The target was a bacterial HIT family protein.

Target sequence: MHTLVIAKRHVTDYFDLYQPELNAIQSMLKAQREQILAEDPAVRGFNVGINAGTDAGQTIFHVHVHLIPRREYDVADPRGGVRGVIPEKQKY

Starting binder sequence: MKEKLRRKLRRIARKLRSRYRPTEDVIKIGGDFPLYREELRELAREEGKERWSKEELLEILAEFYEVAFGPPTESSEGIILIMYEALQ

Here is the predicted structure of the unmutated complex.
Amino acid sequence: MHTLVIAKRHVTDYFDLYQPELNAIQSMLKAQREQILAEDPAVRGFNVGINAGTDAGQTIFHVHVHLIPRREYDVADPRGGVRGVIPEKQKY
Amino acid sequence: MKEKLRRKLRRIARKLRSRYRPTEDVIKIGGDFPLYREELRELAREEGKERWSKEELLEILAEFYEVAFGPPTESSEGIILIMYEALQ
Repeated sequence: MHTLVIAKRHVTDYFDLYQPELNAIQSMLKAQREQILAEDPAVRGFNVGINAGTDAGQTIFHVHVHLIPRREYDVADPRGGVRGVIPEKQKY
Repeated sequence: MKEKLRRKLRRIARKLRSRYRPTEDVIKIGGDFPLYREELRELAREEGKERWSKEELLEILAEFYEVAFGPPTESSEGIILIMYEALQ
């Protein structure tokens, strides 16, 4: 149940979003998190992420936010979380 | 896109729309993703295809976009590409 929350206005950069749009994104993320927790009791954690800029892996130039449900042992060692976008820096 | 195929796509999109209500500022994609995959596979089989080409799938997703989210805007291309990438 990987979810994408997408701004309706054409904006490339997450950092160019207006405050009402940021509020709407947050509200949608919270609602979707609650729905996922209700539907899948094995989910007890989430990653939230944005790729802002091509050097961060942005390939579609329209802002979207990833909500990634996580389950016990869906990777061998989840510690570090989003630091693992640079694999050698995942452990700290 | 042939008119008969377009009518089938719009029926699929209307069925799925009842499960999704966008807000004024944001669109959610997810939860319904497997349902699009199954409907798209079934429709491909009905059309005698093993799979849709990229061009065909983008046209299909543009039709789904219009039914679910309303008339195309300057944002439509980006959102349709996000939907396409989510199906890969």

All structures and binding effects below were computed, and none is an experimental finding.

## Candidate 1

Mutating binder threonine 23 to serine was predicted to leave binding about the same. Both loop residues hydrogen-bonded to target Lys8 through the backbone, which needs no particular side chain. The starting design remained the parent.

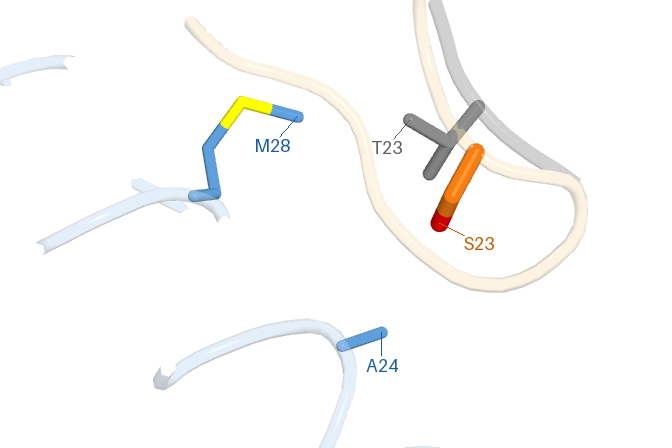
Threonine 23 to serine near target Ala24 and Met28, with the old side chain gray, the new one orange and target residues blue. In every panel, a dashed line is a polar contact in that particular model; the discussion ignores those that don't recur across predictions.

## Candidate 2

Changing binder isoleucine 29 to leucine and serine 75 to alanine was predicted to boost binding, and both were kept. Leu29 preserved the strand's backbone bond to target Leu4 and its packing against Ile6. Ala75 still touched target His10 but lacked serine's hydrogen bonds to the Lys8 and His10 backbone. These contacts did not explain the gain.

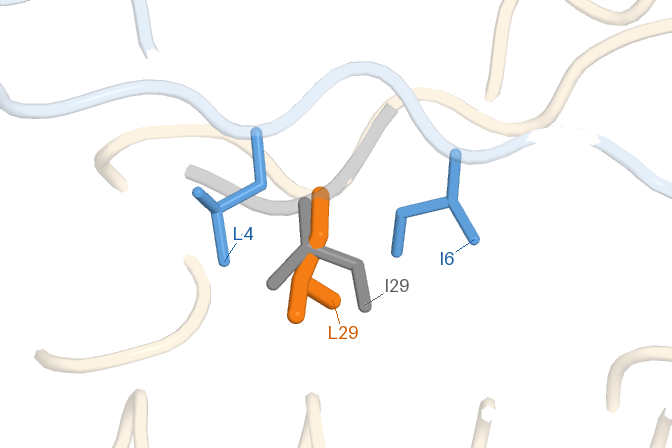
Isoleucine 29 to leucine beside target Leu4 and Ile6.

## Candidate 3

Binder isoleucine 27 to alanine diminished predicted binding and was dropped. The backbone bond to target Ile6 survived, but the packing against Lys8 disappeared, probably because a methyl group could not reach the lysine's long hydrocarbon stem.

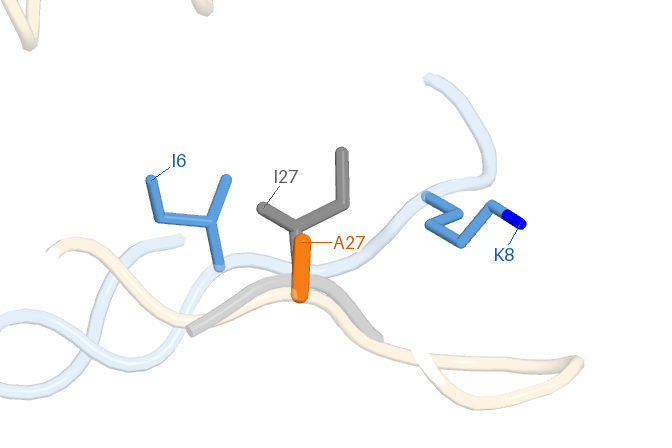
Isoleucine 27 to alanine beside target Ile6 and Lys8.

## Candidate 4

Together, binder tyrosine 20 to methionine and threonine 23 to serine were predicted to boost binding, giving a new parent. Ser23 kept the backbone bond to target Lys8. Tyr20 had only grazed that lysine, and Met20 made no lasting contact. Since Ser23 alone had been neutral, methionine was the likelier cause, though the contacts did not show why.

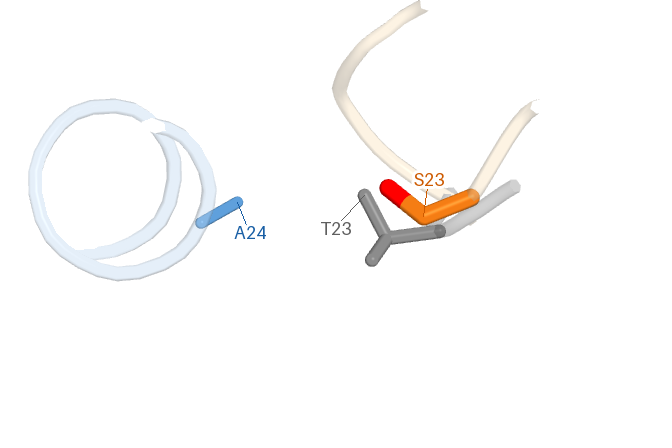
Threonine 23 to serine near target Ala24.

## Candidate 5

Binder aspartate 25 to proline, isoleucine 27 to arginine and alanine 75 to glutamine were predicted to diminish binding sharply. No reliable complex emerged, and the parent stayed. Asp25 had bonded backbone to backbone with target Lys8, a pairing that proline, lacking an amide hydrogen, could disturb. Arg27 may have repelled the same lysine, and Gln75 may have crowded target His10.

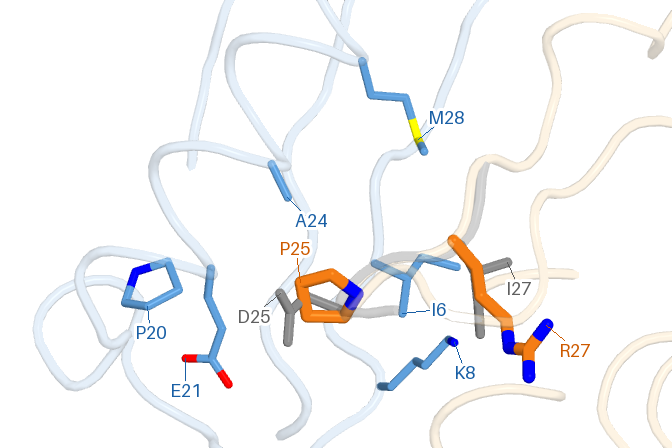
Aspartate 25 to proline and isoleucine 27 to arginine, with target Ile6, Lys8 and Glu21.

## Candidate 6

With binder glutamate 24 to glutamine and isoleucine 79 to alanine, predicted binding was greatly diminished, so neither was kept. Position 24 only brushed target Lys8 either way. Helical Ile79 had rested against target His62, whereas alanine scarcely reached it, and binder Ala75 lost its contact with His10. The helix probably needed the larger side chain to seat properly.

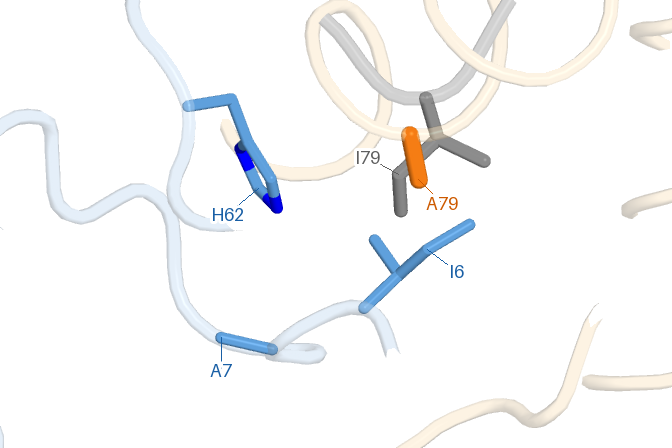
Isoleucine 79 to alanine near target Ile6, Ala7 and His62.

## Candidate 7

Binder isoleucine 27 to leucine, glutamate 74 to threonine and glycine 78 to asparagine were predicted to diminish binding and were discarded. Leu27 kept isoleucine's contacts, but Thr74 largely lost glutamate's packing against target His10. Asn78 added packing against target Ile60 and His62, and binder Ile79 reached Ile6. The weakened His10 contact may have outweighed these additions.

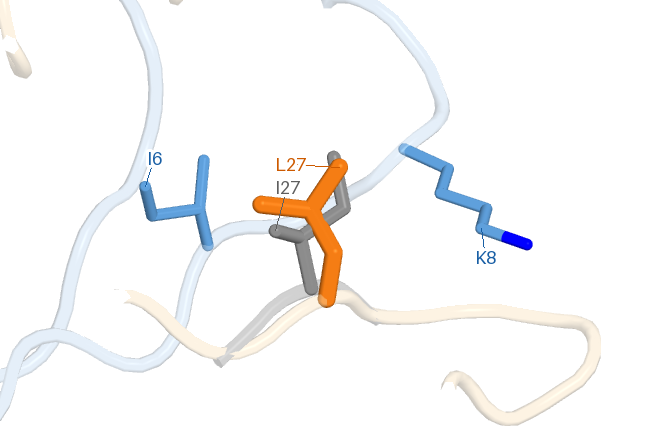
Isoleucine 27 to leucine beside target Ile6 and Lys8.

## Candidate 8

Pairing binder isoleucine 27 to alanine with glycine 31 to glutamate was predicted to diminish binding severely. The complex could not be placed with confidence, and the parent stood. Ala27 alone had cost less, which cast suspicion on Glu31. Glycine had lain lightly against target Met1, His2 and Thr3, where a bulky, charged replacement may have fitted poorly.

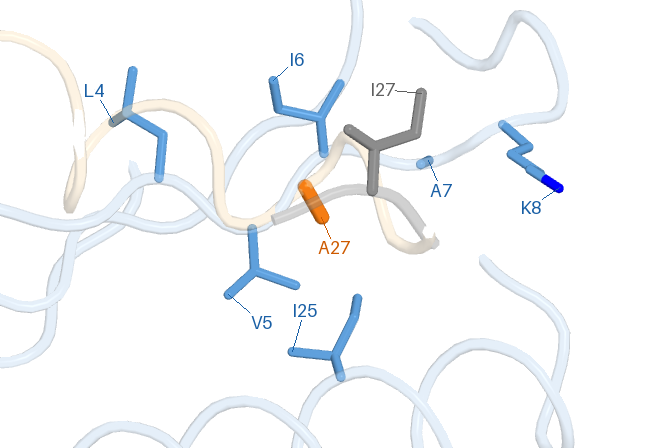
Isoleucine 27 to alanine, laid onto the parent's pose, with target Ile6 and Lys8.

## Candidate 9

Binder lysine 28 to aspartate, leucine 29 to lysine and glutamate 74 to arginine greatly diminished predicted binding and were set aside. The binding arrangement became uncertain. In the parent, Lys28 had packed against target Thr3 and Met28 and hydrogen-bonded to Gln32, Leu29 had covered Leu4 and Ile6, and Glu74 had touched His10. Placing new charges against the largely nonpolar strand surface was a plausible cause.

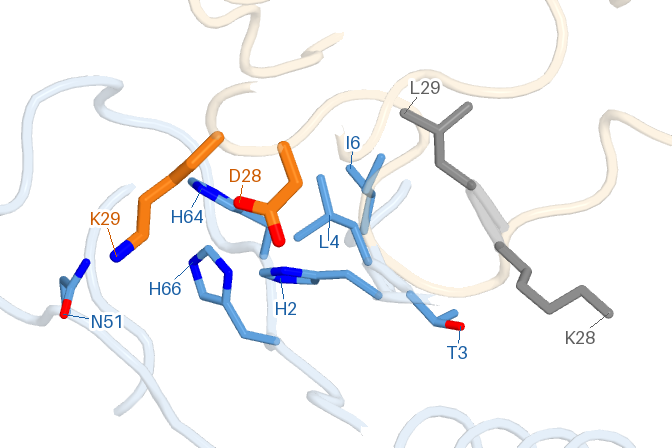
Leucine 29 to lysine and lysine 28 to aspartate, laid onto the parent's pose, with target Thr3, Leu4 and Ile6.

## Candidate 10

For binder leucine 29 to valine and glycine 31 to aspartate, the prediction was strongly diminished binding, with no dependable docked structure. Neither was retained. Valine may have been too short to cover target Leu4 and Ile6, while aspartate again put an acid near the target's N-terminus. Their effects could not be separated.

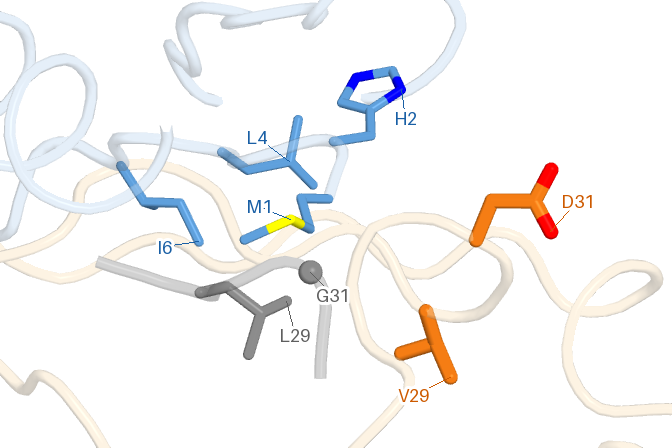
Leucine 29 to valine and glycine 31 to aspartate, laid onto the parent's pose, with target Met1, His2, Leu4 and Ile6.

## Candidate 11

Binder arginine 21 to lysine, isoleucine 27 to alanine and lysine 28 to leucine were predicted to boost binding, and all were carried forward. Lys21 hydrogen-bonded to target Gln35, where arginine had made no stable contact. Leu28 traded the hydrogen bond to target Gln32 for packing and still touched Thr3 and Met28. Ala27 again lost contact with target Lys8, but binder Phe69 now packed there, and Ile79 reached Ile6. These gains presumably offset alanine's earlier cost.

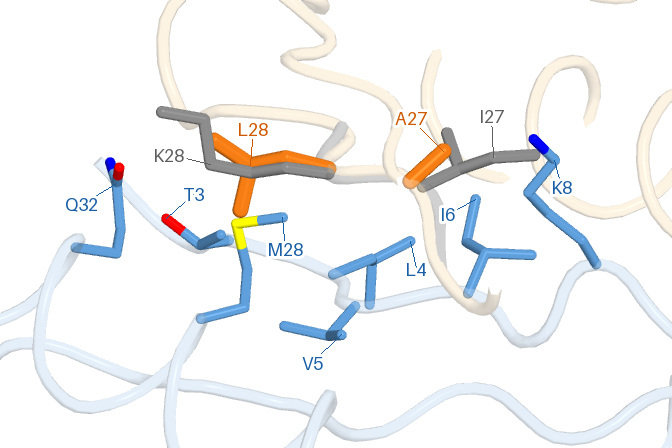
Lysine 28 to leucine and isoleucine 27 to alanine, with target Thr3, Ile6, Lys8, Met28 and Gln32.

## Candidate 12

Mutating binder aspartate 25 to asparagine and glutamate 85 to isoleucine was predicted to diminish binding, so the parent stayed. Asn25 kept the backbone bond to target Lys8 and removed a like-charge pairing with Glu21. Ile85 packed against target Ile60, as glutamate had. Nothing in these contacts accounted for the loss.

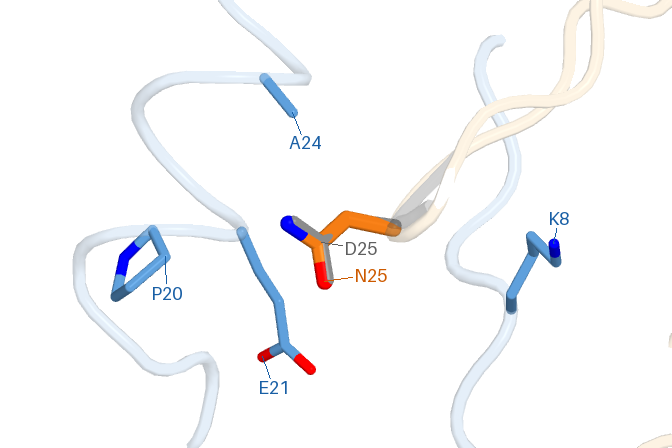
Aspartate 25 to asparagine near target Lys8 and Glu21.

## Candidate 13

Binder glutamate 74 to aspartate and leucine 81 to valine brought a large predicted drop in binding and were rejected. Asp74 hardly reached target His10, echoing Thr74 and suggesting that length mattered there. Val81 still touched target Ile60, although valine suits a helix less well than leucine and may have shared the blame.

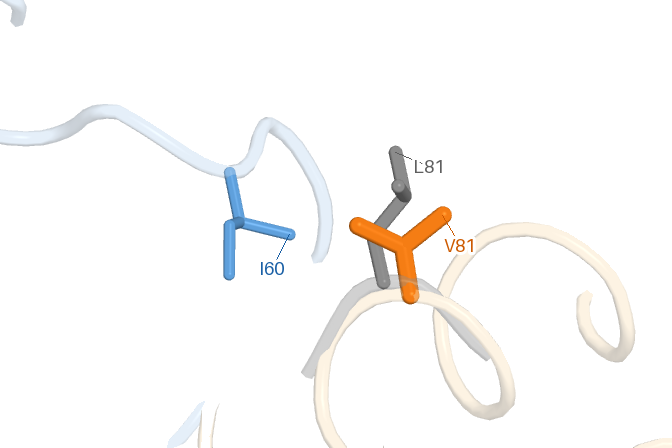
Leucine 81 to valine beside target Ile60.

## Candidate 14

On its own, binder proline 22 to isoleucine was predicted to boost binding, and this candidate became the parent. Proline had merely skimmed target Lys8, whereas isoleucine packed against it, and binder Glu24 gained a backbone hydrogen bond to the same residue. The hydrophobic side chain and a less constrained backbone probably let the loop settle around the lysine.

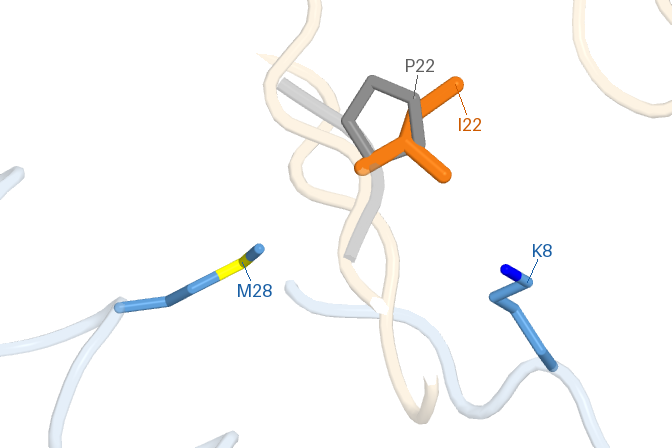
Proline 22 to isoleucine near target Lys8 and Met28.

## Candidate 15

Predicted binding hardly moved with binder lysine 15 to glutamate and aspartate 25 to asparagine, and neither was adopted. Helical position 15 made no consistent target contact either way. Asn25 again relieved the like charge near target Glu21, but binder Glu24 lost its bond to Lys8 and Leu29 its packing against Ile6, perhaps cancelling any benefit.

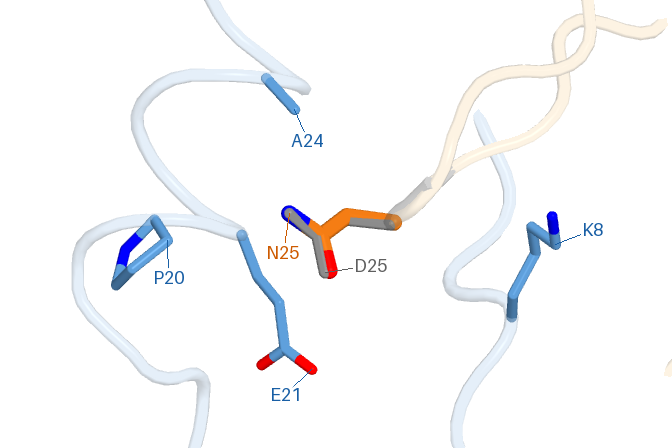
Aspartate 25 to asparagine with target Lys8, Pro20, Glu21 and Ala24.

## Candidate 16

Binder leucine 28 to isoleucine, glycine 31 to glutamate and alanine 75 to serine were predicted to diminish binding markedly and were not kept. Ile28 matched leucine's contacts, and Ser75 regained its hydrogen bonds to the target backbone at Lys8 and His10. Glu31 packed against target Met1 but sat near Glu39. That repulsion made it the main suspect, consistent with the earlier acids at this position.

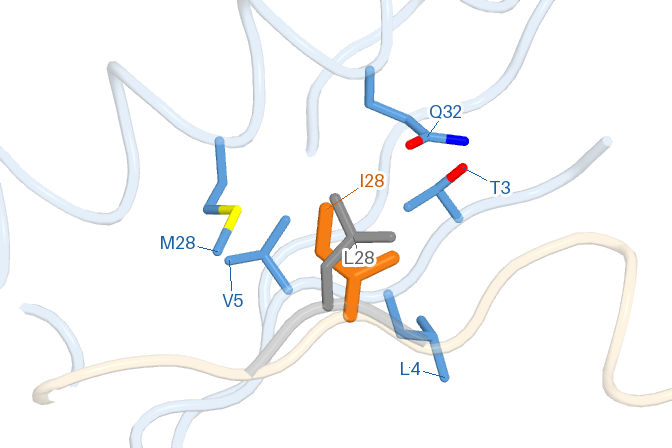
Leucine 28 to isoleucine among target Thr3, Val5, Met28 and Gln32.

## Candidate 17

Binder leucine 9 to isoleucine with aspartate 25 to asparagine left predicted binding essentially unchanged, and the parent remained. Position 9, in the first helix, stayed clear of the target. Asn25 kept its contacts with target Lys8 and Glu21. This repeated neutral result pointed to Ile85 as the likelier problem in candidate 12.

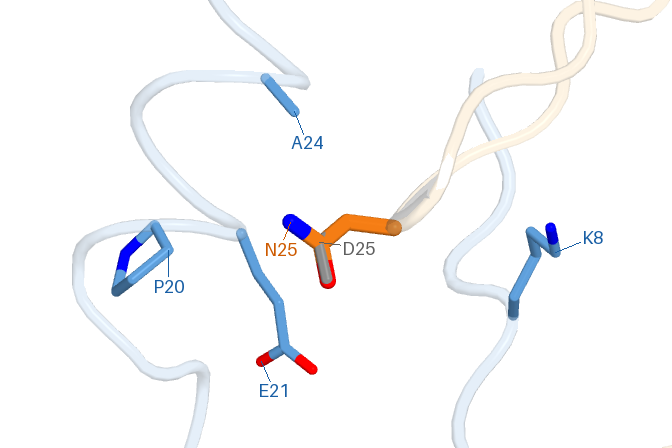
Aspartate 25 to asparagine beside target Lys8 and Glu21.

## Candidate 18

Combining binder isoleucine 22 to leucine, leucine 29 to glutamine and isoleucine 82 to valine was predicted to diminish binding steeply, and all were dropped. Leu22 only grazed target Lys8, polar Gln29 stopped packing against Leu4 and Ile6, and the shorter Val82 lost His62. Binder Glu24 also lost its Lys8 bond, and Ile79 its Ile6 contact. The damage probably came from several sites.

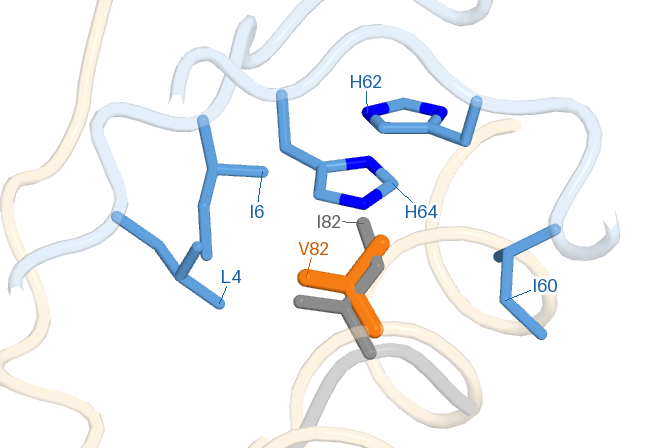
Isoleucine 82 to valine among target Ile6, Ile60, His62 and His64.

## The final design

Candidate 14 was the best design, predicted to bind far better than the start through a confidently modelled interface. It carried Met20, Lys21, Ile22, Ser23, Ala27, Leu28, Leu29 and Ala75.

Final binder sequence: MKEKLRRKLRRIARKLRSRMKISEDVALLGGDFPLYREELRELAREEGKERWSKEELLEILAEFYEVAFGPPTEASEGIILIMYEALQ

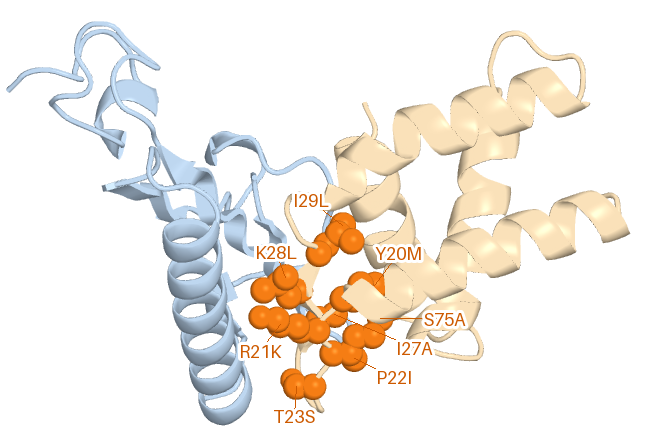
The final complex, with the target pale blue, the binder pale orange and side chains that differ from the start as orange spheres.

## What the target wanted

The predictions favored a binder strand and adjoining loop whose backbone paired with target Leu4, Ile6 and Lys8. Hydrophobic side chains suited the strand, with Val26 and Leu28 facing target Val5 and Met28, and Leu29 covering Leu4 and Ile6. Binder Ile22 packed against target Lys8, while Lys21 reached Gln35. Alanine at binder position 27 was costly alone and succeeded only alongside Lys21 and Leu28.

On the binder's helix, the predictions favored sizeable aliphatic residues at 79, 81 and 82 against the patch formed by target Ile6, Ile60, His62 and His64. They also supported keeping Glu85 beside target Ile60, and a long Glu74 and small Ala75 beside His10.

Mutations to avoid, mostly inferred from combinations, were acids replacing binder Gly31, proline at 25, arginine at 27, aspartate at 28, polar or shorter residues at 29, and shorter side chains at 74, 79, 81 and 82. Removing the like charge between binder Asp25 and target Glu21 brought no predicted benefit.